The target is a YugN-like family protein from Paenibacillus: MIINNTGLDGVQSELSHLDDSAEQLGFVRWQWEYYRATYDLKLEDRATNSEYFVRINTRAVEGKLENPHAVLAIEAVYIGKATFPHGMEYESPIPEPIMSIANQKLEQLKQLLA

The starting nanobody, numbered sequentially like the target: QVQLQESGGGLVQAGGSLRLSCTVSGRAFSNLVLGWFRQAAGKGREFVAAMVVSGGWTYHTDSVKGRFTISKDSAKNTMYLQMNSLKPEDTAVYYCAHHGGGDFGWFESDFHNWGQGTQVTVSS

Predicted structure:
């Protein structure tokens, strides 16, 4: 599902600063194109042995992602359940403890990028 | 784009071990999500293992858990598949592949760039 009202949508940052800020909070960057990347945070629910991912979609608005001076814009923030091997599933309810941690991490990211 | 080259295949007796390598070029290795697939004769390609390189997150299909280990050497831009306790049913062409991004789907259709494959044959 999309997480609305994070204050992150449209925020811009240099690639190096975004990487450092996101890594500090446990996010890992995926990159499969020159101009798009995701920052993913794995959240484990040990009670159900389930994995959830917070995903931050980004696009380069200046430069290419292999350049540390590229400028990325955050387009959207998602949370979903990992369903091996089927992928992320967005229709299952997110447990409140997982959602609480997700919101905390997203607020911390917003503060680091401010 | 991403270019992938497998090596290390061969003939091995059941119970033996083999290490496959996948050398990657064209993109920064640390930013990639990479996987291993295999294709037995007359079958479709099936998922074996994957790695989110920067985070070190690994995923294995159930039939290889505890026997196969995916790893990396970032200085060599290389992903490995260590295959232990090999069985005749592990006989296949093994491919490495680059994930196209998105939803942690480990199906063949989620991977966009493929190596040429390396044959692994396990004799009884």
């Amino acid at each position: 599902m999309i997480i609305n009202n994070t204050g992150l949508d449209g925020v811009q940052s240099e690639l190096s600063h975004l990487d450092d800020s996101a890594e500090q909070l446990g996010f890992v960057r995926w990159q499969w194109e020159y101009y798009r990347a995701t920052y993913d945070l794995k959240l484990e629910d040990r009670a159900t042995n389930s994995e959830y991912f917070v995903r931050i979609n980004t696009r380069a608005v200046e430069g290419k992602l292999e350049n540390p001076h590229a400028v990325l814009a955050i387009e959207a923030v998602y949370i979903g359940k990992a369903t091996f091997p089927h992928g992320m599933e967005y229709e299952s309810p997110i447990p409140e403890p997982i959602m609480s941690i997700a919101n905390q991490k997203l607020e911390q990211l917003k503060q680091l990028l401010a | 784009q991403v270019q992938l080259q497998e090596s290390g295949g061969g003939l091995v007796q059941a119970g033996g071990s083999l290490r496959l390598s996948c050398t990657v070029s064209g993109r920064a290795f640390s930013n990639l999500v990479l996987g291993w697939f295999r294709q037995a004769a007359g079958k479709g390609r099936e998922f074996v293992a994957a790695m989110v390189v920067s985070g070190g997150w690994t995923y294995h299909t159930d039939s290889v858990k505890g026997r196969f280990t995916i790893s990396k050497d970032s200085a060599k831009n290389t992903m490995y598949l260590q295959m232990n306790s090999l069985k005749p049913e592990d006989t296949a062409v093994y491919y490495c592949a680059h994930h196209g991004g998105g939803d942690f789907g480990w199906f063949e259709s989620d991977f966009h760039n493929w190596g040429q494959g390396t044959q692994v044959t396990v004799s009884s």

All structures and binding outcomes here are computed, not measured.

## Variant 1: three glycines

The binder takes G55→I in CDR2, with G100→K and G105→Y in CDR3. These glycines only graze the target: G55 at V28, G100 at W32, and G105 at P85, H86 and G87.

Honestly, this variant looks like a step backward in predicted binding. No reliable pose emerges, and the starting design remains the current lead. Larger side chains may crowd the loops or restrict their turns.

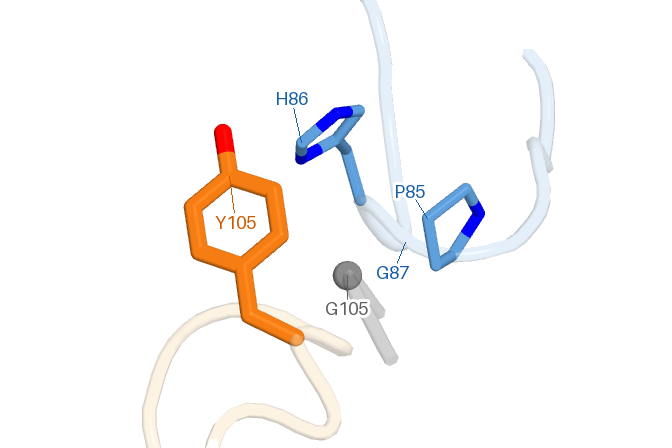
G105→Y near P85, H86 and G87, with the old side chain gray, the new one orange and target residues blue. Each close-up shows one of several predicted models, with close polar atoms joined by dashes; some don't hold up in repeat predictions, and the text doesn't count them.

## Variant 2: position 32

L32→N replaces a CDR1 leucine that has no consistent contact with the target.

Carrying this swap, the binder is predicted to bind less well than the current lead, and its placement becomes uncertain. Contacts do not explain the loss; leucine may support the loop from within, a job poorly suited to polar asparagine.

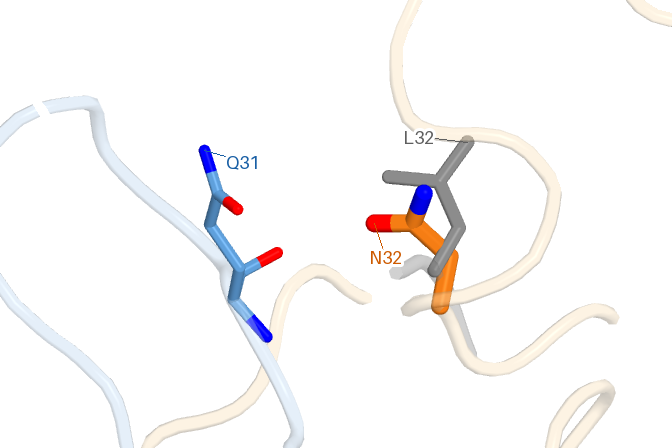
L32→N near target Q31.

## Variant 3: positions 55, 59 and 100

G55→A and G100→D alter the glycines beside target V28 and W32. Y59→R replaces a CDR2 tyrosine that brushes target K42, E51, F53 and F84.

The trio seems to diminish predicted affinity, and yields no dependable pose. Arginine could pair with E51, but repulsion from K42, or either glycine swap, might outweigh that.

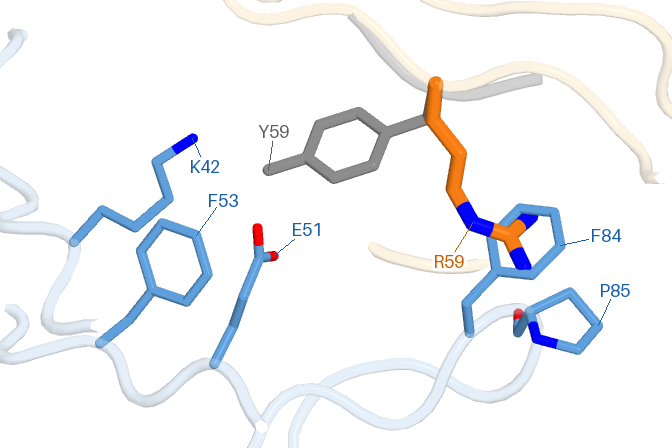
Y59→R near target K42, E51, F53 and F84, overlaid on the lead's pose.

## Variant 4: positions 57, 104 and 109

W57→R replaces a CDR2 tryptophan resting against target V28, D40, K42 and F53. In CDR3, F104→I replaces a ring nestled among target W30, D40, F53 and M88, at a position whose backbone hydrogen-bonds to G87. S109→E alters a residue with no lasting contact.

This variant looks like a setback for modelled binding, and cannot be placed with confidence. Removing two aromatic rings probably strips much of the cover from the target's strands.

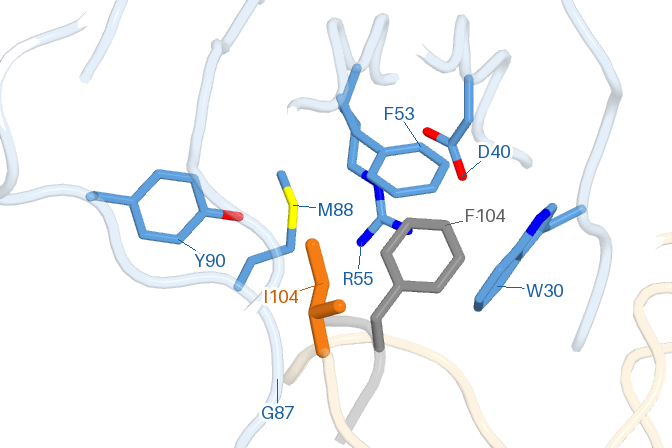
F104→I near target W30, D40, F53 and M88, overlaid on the lead's pose.

## Variant 5: positions 57, 102 and 103

W57→E replaces the same tryptophan, and G102→Q a CDR3 glycine whose backbone hydrogen-bonds to target R55. D103→L removes an aspartate that forms a salt bridge with R55, and both touches and hydrogen-bonds to target M88 (backbone to backbone) and Y90.

With these swaps, predicted binding falls below the current lead's, and no clear pose is found. Leucine cannot pair with R55, and glutamate might be repelled by target D40.

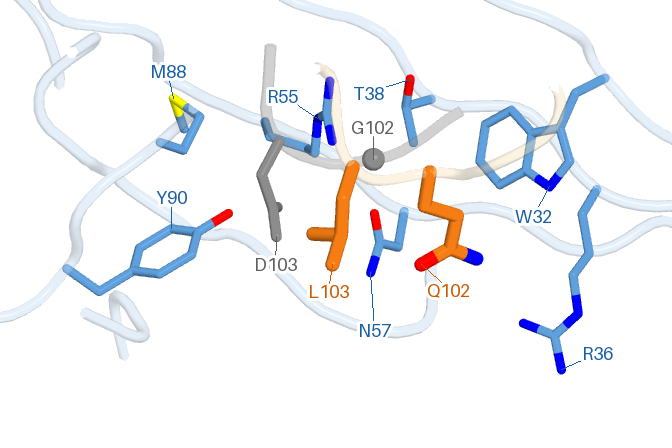
D103→L and G102→Q near target R55, M88 and Y90, overlaid on the lead's pose.

## Variant 6: positions 32, 55 and 102

L32→R charges the leucine that lacks a regular target contact. G55→D and G102→M replace the glycines that skim target V28 and bond to target R55.

The combination seems to weaken predicted affinity, leaving the pose unresolved. Position 32 was already sensitive on its own, and methionine may also crowd the CDR3 backbone.

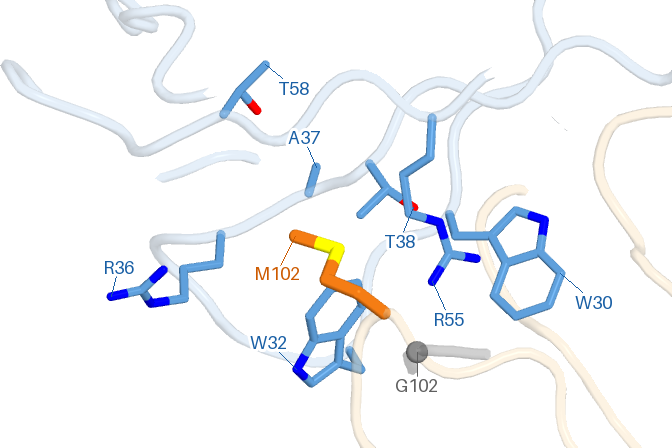
G102→M near target W30, W32 and R55, overlaid on the lead's pose.

## Variant 7: position 54

S54→G removes a CDR2 serine side chain that hydrogen-bonds to the backbone of target R29.

Honestly, this looks like a large improvement in predicted binding, and it becomes the current lead. G54 merely grazes target V28, and binder R27 also loses its hydrogen bond to the backbone of target Q31. The contacts therefore do not explain the gain. Glycine may let CDR2 turn with less strain, which could be worth more than an exposed hydrogen bond.

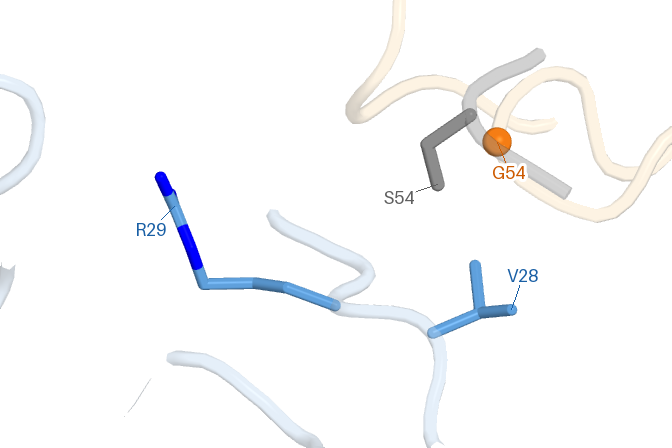
S54→G near target V28 and R29.

## Variant 8: positions 31, 103 and 106

N31→S alters a CDR1 residue whose backbone pairs with that of target Q31. D103→Y removes the aspartate bonded to target R55, M88 and Y90. W106→Q replaces a CDR3 tryptophan that lies against target F84 and P85 and shares a backbone hydrogen bond with P85.

So altered, the binder is predicted to be greatly impaired, with no trustworthy pose. Glutamine probably cannot replace tryptophan's broad nonpolar face, though the other swaps may contribute.

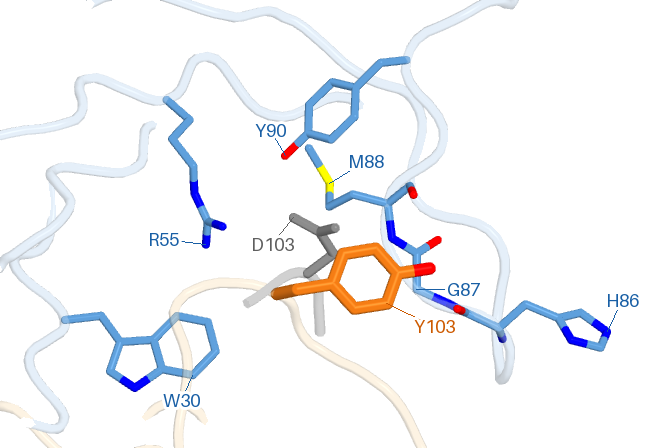
D103→Y near target R55, M88 and Y90, overlaid on the lead's pose.

## Variant 9: positions 28, 100 and 104

A28→S alters a CDR1 residue whose backbone hydrogen-bonds to target E66. G100→I enlarges the glycine by target W32, and F104→Y adds a hydroxyl to the ring among target W30, D40, F53 and M88.

Together they seem to enhance predicted affinity, and all three pass into the new lead. Y104 keeps those four neighbors and adds a hydrogen bond to D40, while S28 and I100 touch E66 and W32 only lightly. Binder D103 now leans on target G87, giving up its R55 salt bridge, M88 packing and Y90 hydrogen bond. Tyrosine plausibly suits a nonpolar patch bordered by an acid, but its share of the gain is not isolated.

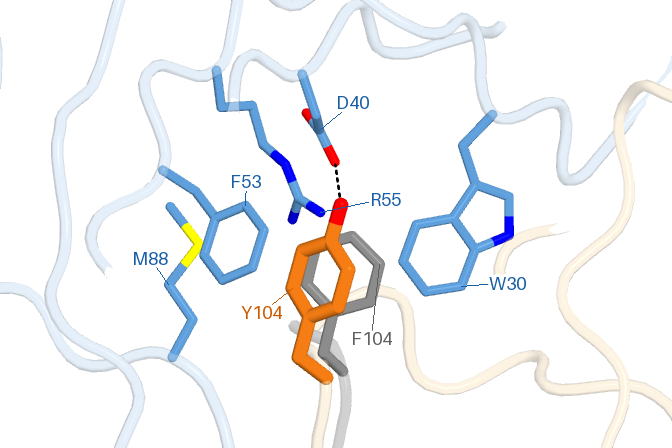
F104→Y among target W30, D40, F53 and M88.

## Variant 10: position 104

Y104→I alone replaces the tyrosine that contacts target W30, F53 and M88 and hydrogen-bonds to D40.

This looks like a long step backward in predicted binding. I104 still meets W30 and F53 and makes a backbone hydrogen bond to G87, but reaches neither D40 nor M88. Binder D103 regains its R55 salt bridge while losing its G87 contact and M88 backbone bond, and binder Y59 stops packing against target E51. Since phenylalanine also spans this patch, the likely requirement is an aromatic ring's reach and flatness, beyond hydrophobicity alone.

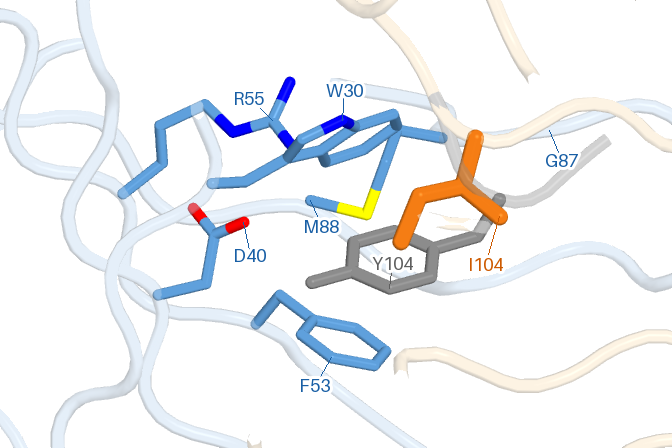
Y104→I among target W30, D40, F53 and M88.

## Variant 11: three aromatics

W57→Y shrinks the ring against target V28, K42 and F53. Y59→L removes a tyrosine that now hydrogen-bonds to target E51 and rests on E51 and F84. Y104→D replaces the ring bonded to target D40.

Carrying all three, the binder is expected to bind far less well than the current lead, and has no convincing pose. Aspartate would likely leave the nonpolar patch bare and face a like charge at D40.

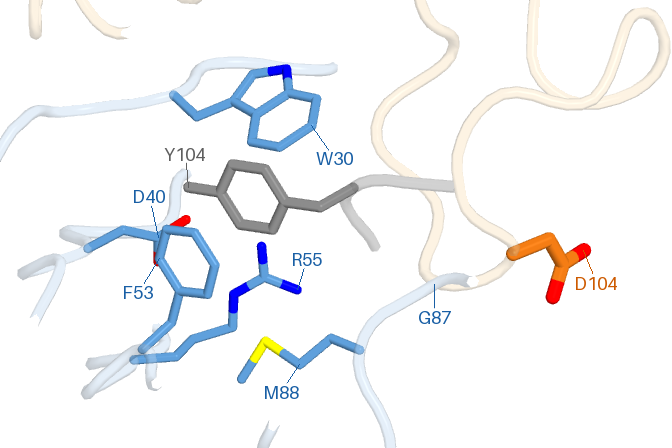
Y104→D near target W30, D40 and F53, overlaid on the lead's pose.

## Variant 12: positions 27, 103 and 104

R27→V shortens a CDR1 arginine loosely touching target Q31 through Y34 and E66. D103→V alters the residue lying against target G87 and backbone-bonded to M88, while Y104→I again removes the ring beside target W30.

The set seems to cut predicted affinity sharply, and the pose is indeterminate. Y104→I was very costly by itself, so this says little about either valine.

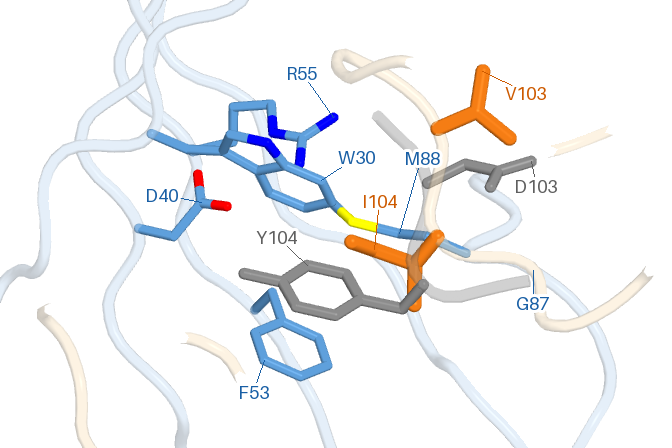
Y104→I and D103→V near target W30, D40, R55 and M88, overlaid on the lead's pose.

## Variant 13: positions 55, 59 and 103

G55→L enlarges the glycine by target V28, Y59→H replaces the tyrosine bonded to target E51, and D103→W puts a large ring where aspartate meets target G87 and M88.

This variant looks like a major setback in computed binding, with no secure placement. Tryptophan may be too bulky here, and histidine too short to reach E51.

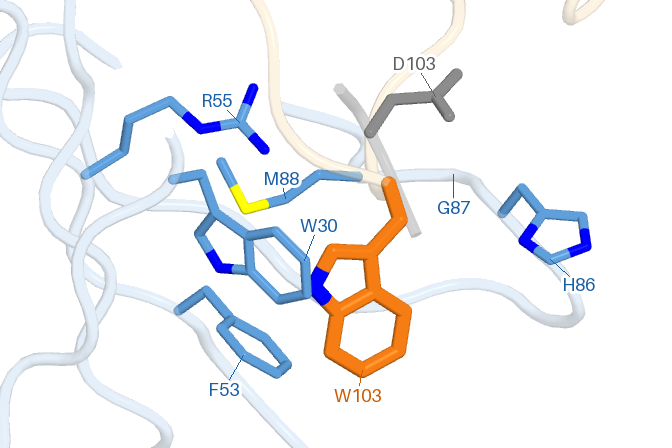
D103→W near target R55, G87 and M88.

## Variant 14: positions 102, 104 and 105

G102→E and G105→E replace the glycines bonded to target R55 and skirting target P85 through G87. Between them, Y104→L removes the ring that spans target W30, D40, F53 and M88.

With these swaps, predicted binding is far below the current lead's, and no firm pose appears. CDR3 probably suffers from losing both flexibility and its aromatic anchor.

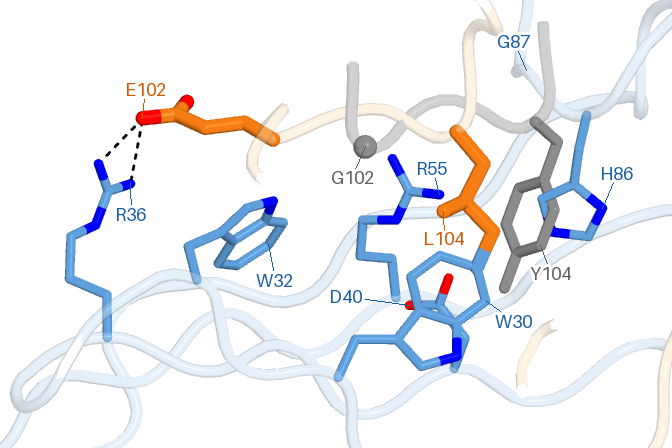
Y104→L and G102→E near target W30, D40 and R55.

## Variant 15: position 28

S28→D puts a negative charge on a CDR1 residue in light contact with target E66.

The swap seems to diminish predicted affinity. D28 holds no persistent contact, although binder D103 regains packing against target M88. Repulsion from E66 is a likely cause, since neutral alanine and serine both stay within its reach.

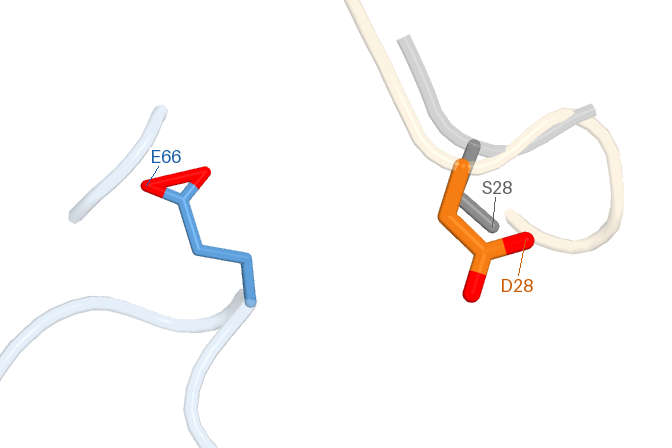
S28→D near target E66.

## Variant 16: positions 55, 59 and 102

G55→L again enlarges the glycine near target V28. Y59→M removes the ring and hydroxyl that engage target E51 and F84, and G102→S adds a small side chain where the backbone bonds to target R55.

Honestly, this looks like a large step backward in predicted binding, and the pose is in doubt. Methionine cannot reproduce tyrosine's hydrogen bond, and either glycine may need to stay small.

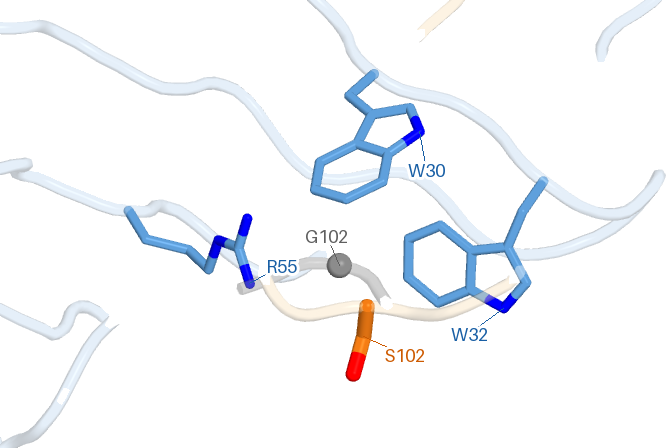
G102→S near target W30, W32 and R55, overlaid on the lead's pose.

## Variant 17: positions 33, 57 and 100

V33→I lengthens a CDR1 side chain against target W30. W57→L removes the ring covering target V28, K42 and F53, and I100→R adds a charge beside target W32.

Carrying these, the binder is predicted to be much weaker than the current lead, without a credible pose. Leucine may cover too little surface, though any of the swaps could be responsible.

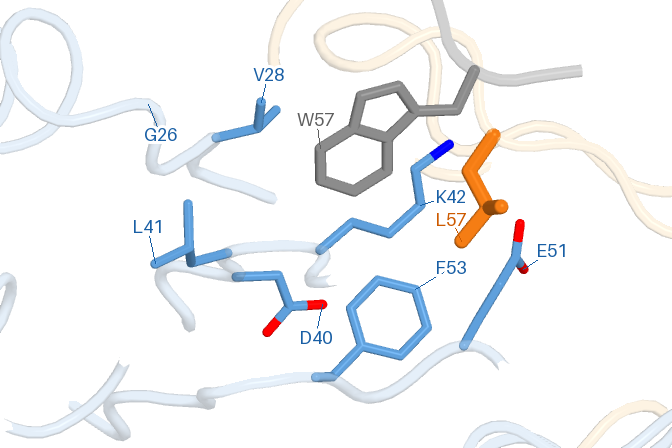
W57→L near target V28, K42 and F53, overlaid on the lead's pose.

## Variant 18: positions 99, 100 and 107

In CDR3, H99→Q replaces a histidine against target W30, I100→V trims the side chain grazing target W32, and F107→L replaces a ring resting on target P85 and H86.

The three seem to enhance predicted affinity, and are carried forward. Q99 still lies against W30 and adds a backbone hydrogen bond to it, V100 brushes W30 through W32, and L107 keeps only P85. Binder N31 now presses against target Q31, and D103 recovers its R55 salt bridge and M88 packing at the expense of G87; Y59 loses its packing with F84. Slimmer side chains may let CDR3 settle closer, though no single swap can be credited.

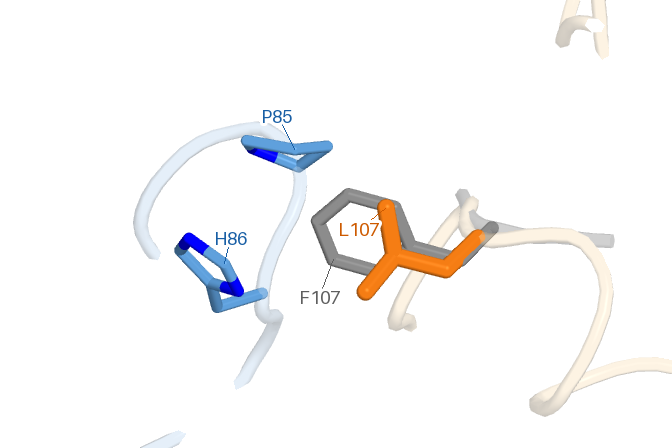
F107→L near target P85 and H86.

## What the target wants

Variant 18 is the best design overall, with a confidently modelled interface and far better predicted binding than the start. It carries A28→S, S54→G, H99→Q, G100→V, F104→Y and F107→L: QVQLQESGGGLVQAGGSLRLSCTVSGRSFSNLVLGWFRQAAGKGREFVAAMVVGGGWTYHTDSVKGRFTISKDSAKNTMYLQMNSLKPEDTAVYYCAHQVGGDYGWLESDFHNWGQGTQVTVSS

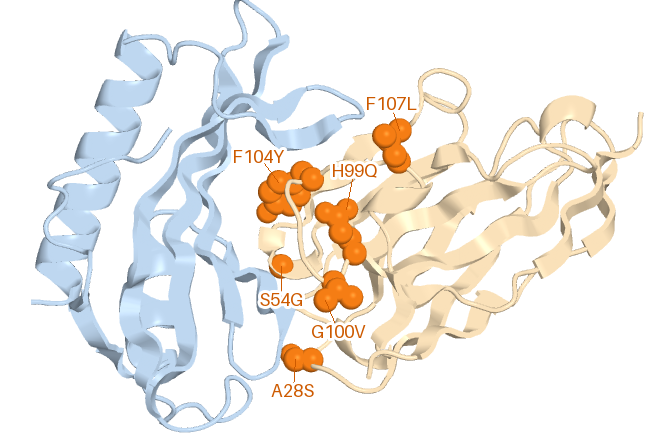
The final complex, with the target pale blue, the binder pale orange and the changed side chains as orange spheres.

The predictions favor an aromatic ring at binder position 104, spanning target W30, F53 and M88, with tyrosine also bonding to D40. Binder W57 covers V28, K42 and F53, Y59 bonds to E51, and F47, W106 and L107 supply nonpolar surface for F84 and P85. Binder V33 and Q99 meet W30, while R27 and N31 hydrogen-bond along the same strand. Binder G102 and D103 engage R55, although the salt bridge does not track the outcomes.

Single swaps favor glycine at 54 and argue against asparagine at 32, aspartate at 28 and isoleucine at 104. More tentatively, because the evidence comes from combined swaps, the predictions favor keeping W57, Y59, D103, W106 and the glycines at 55, 102 and 105, and avoiding charge at 100.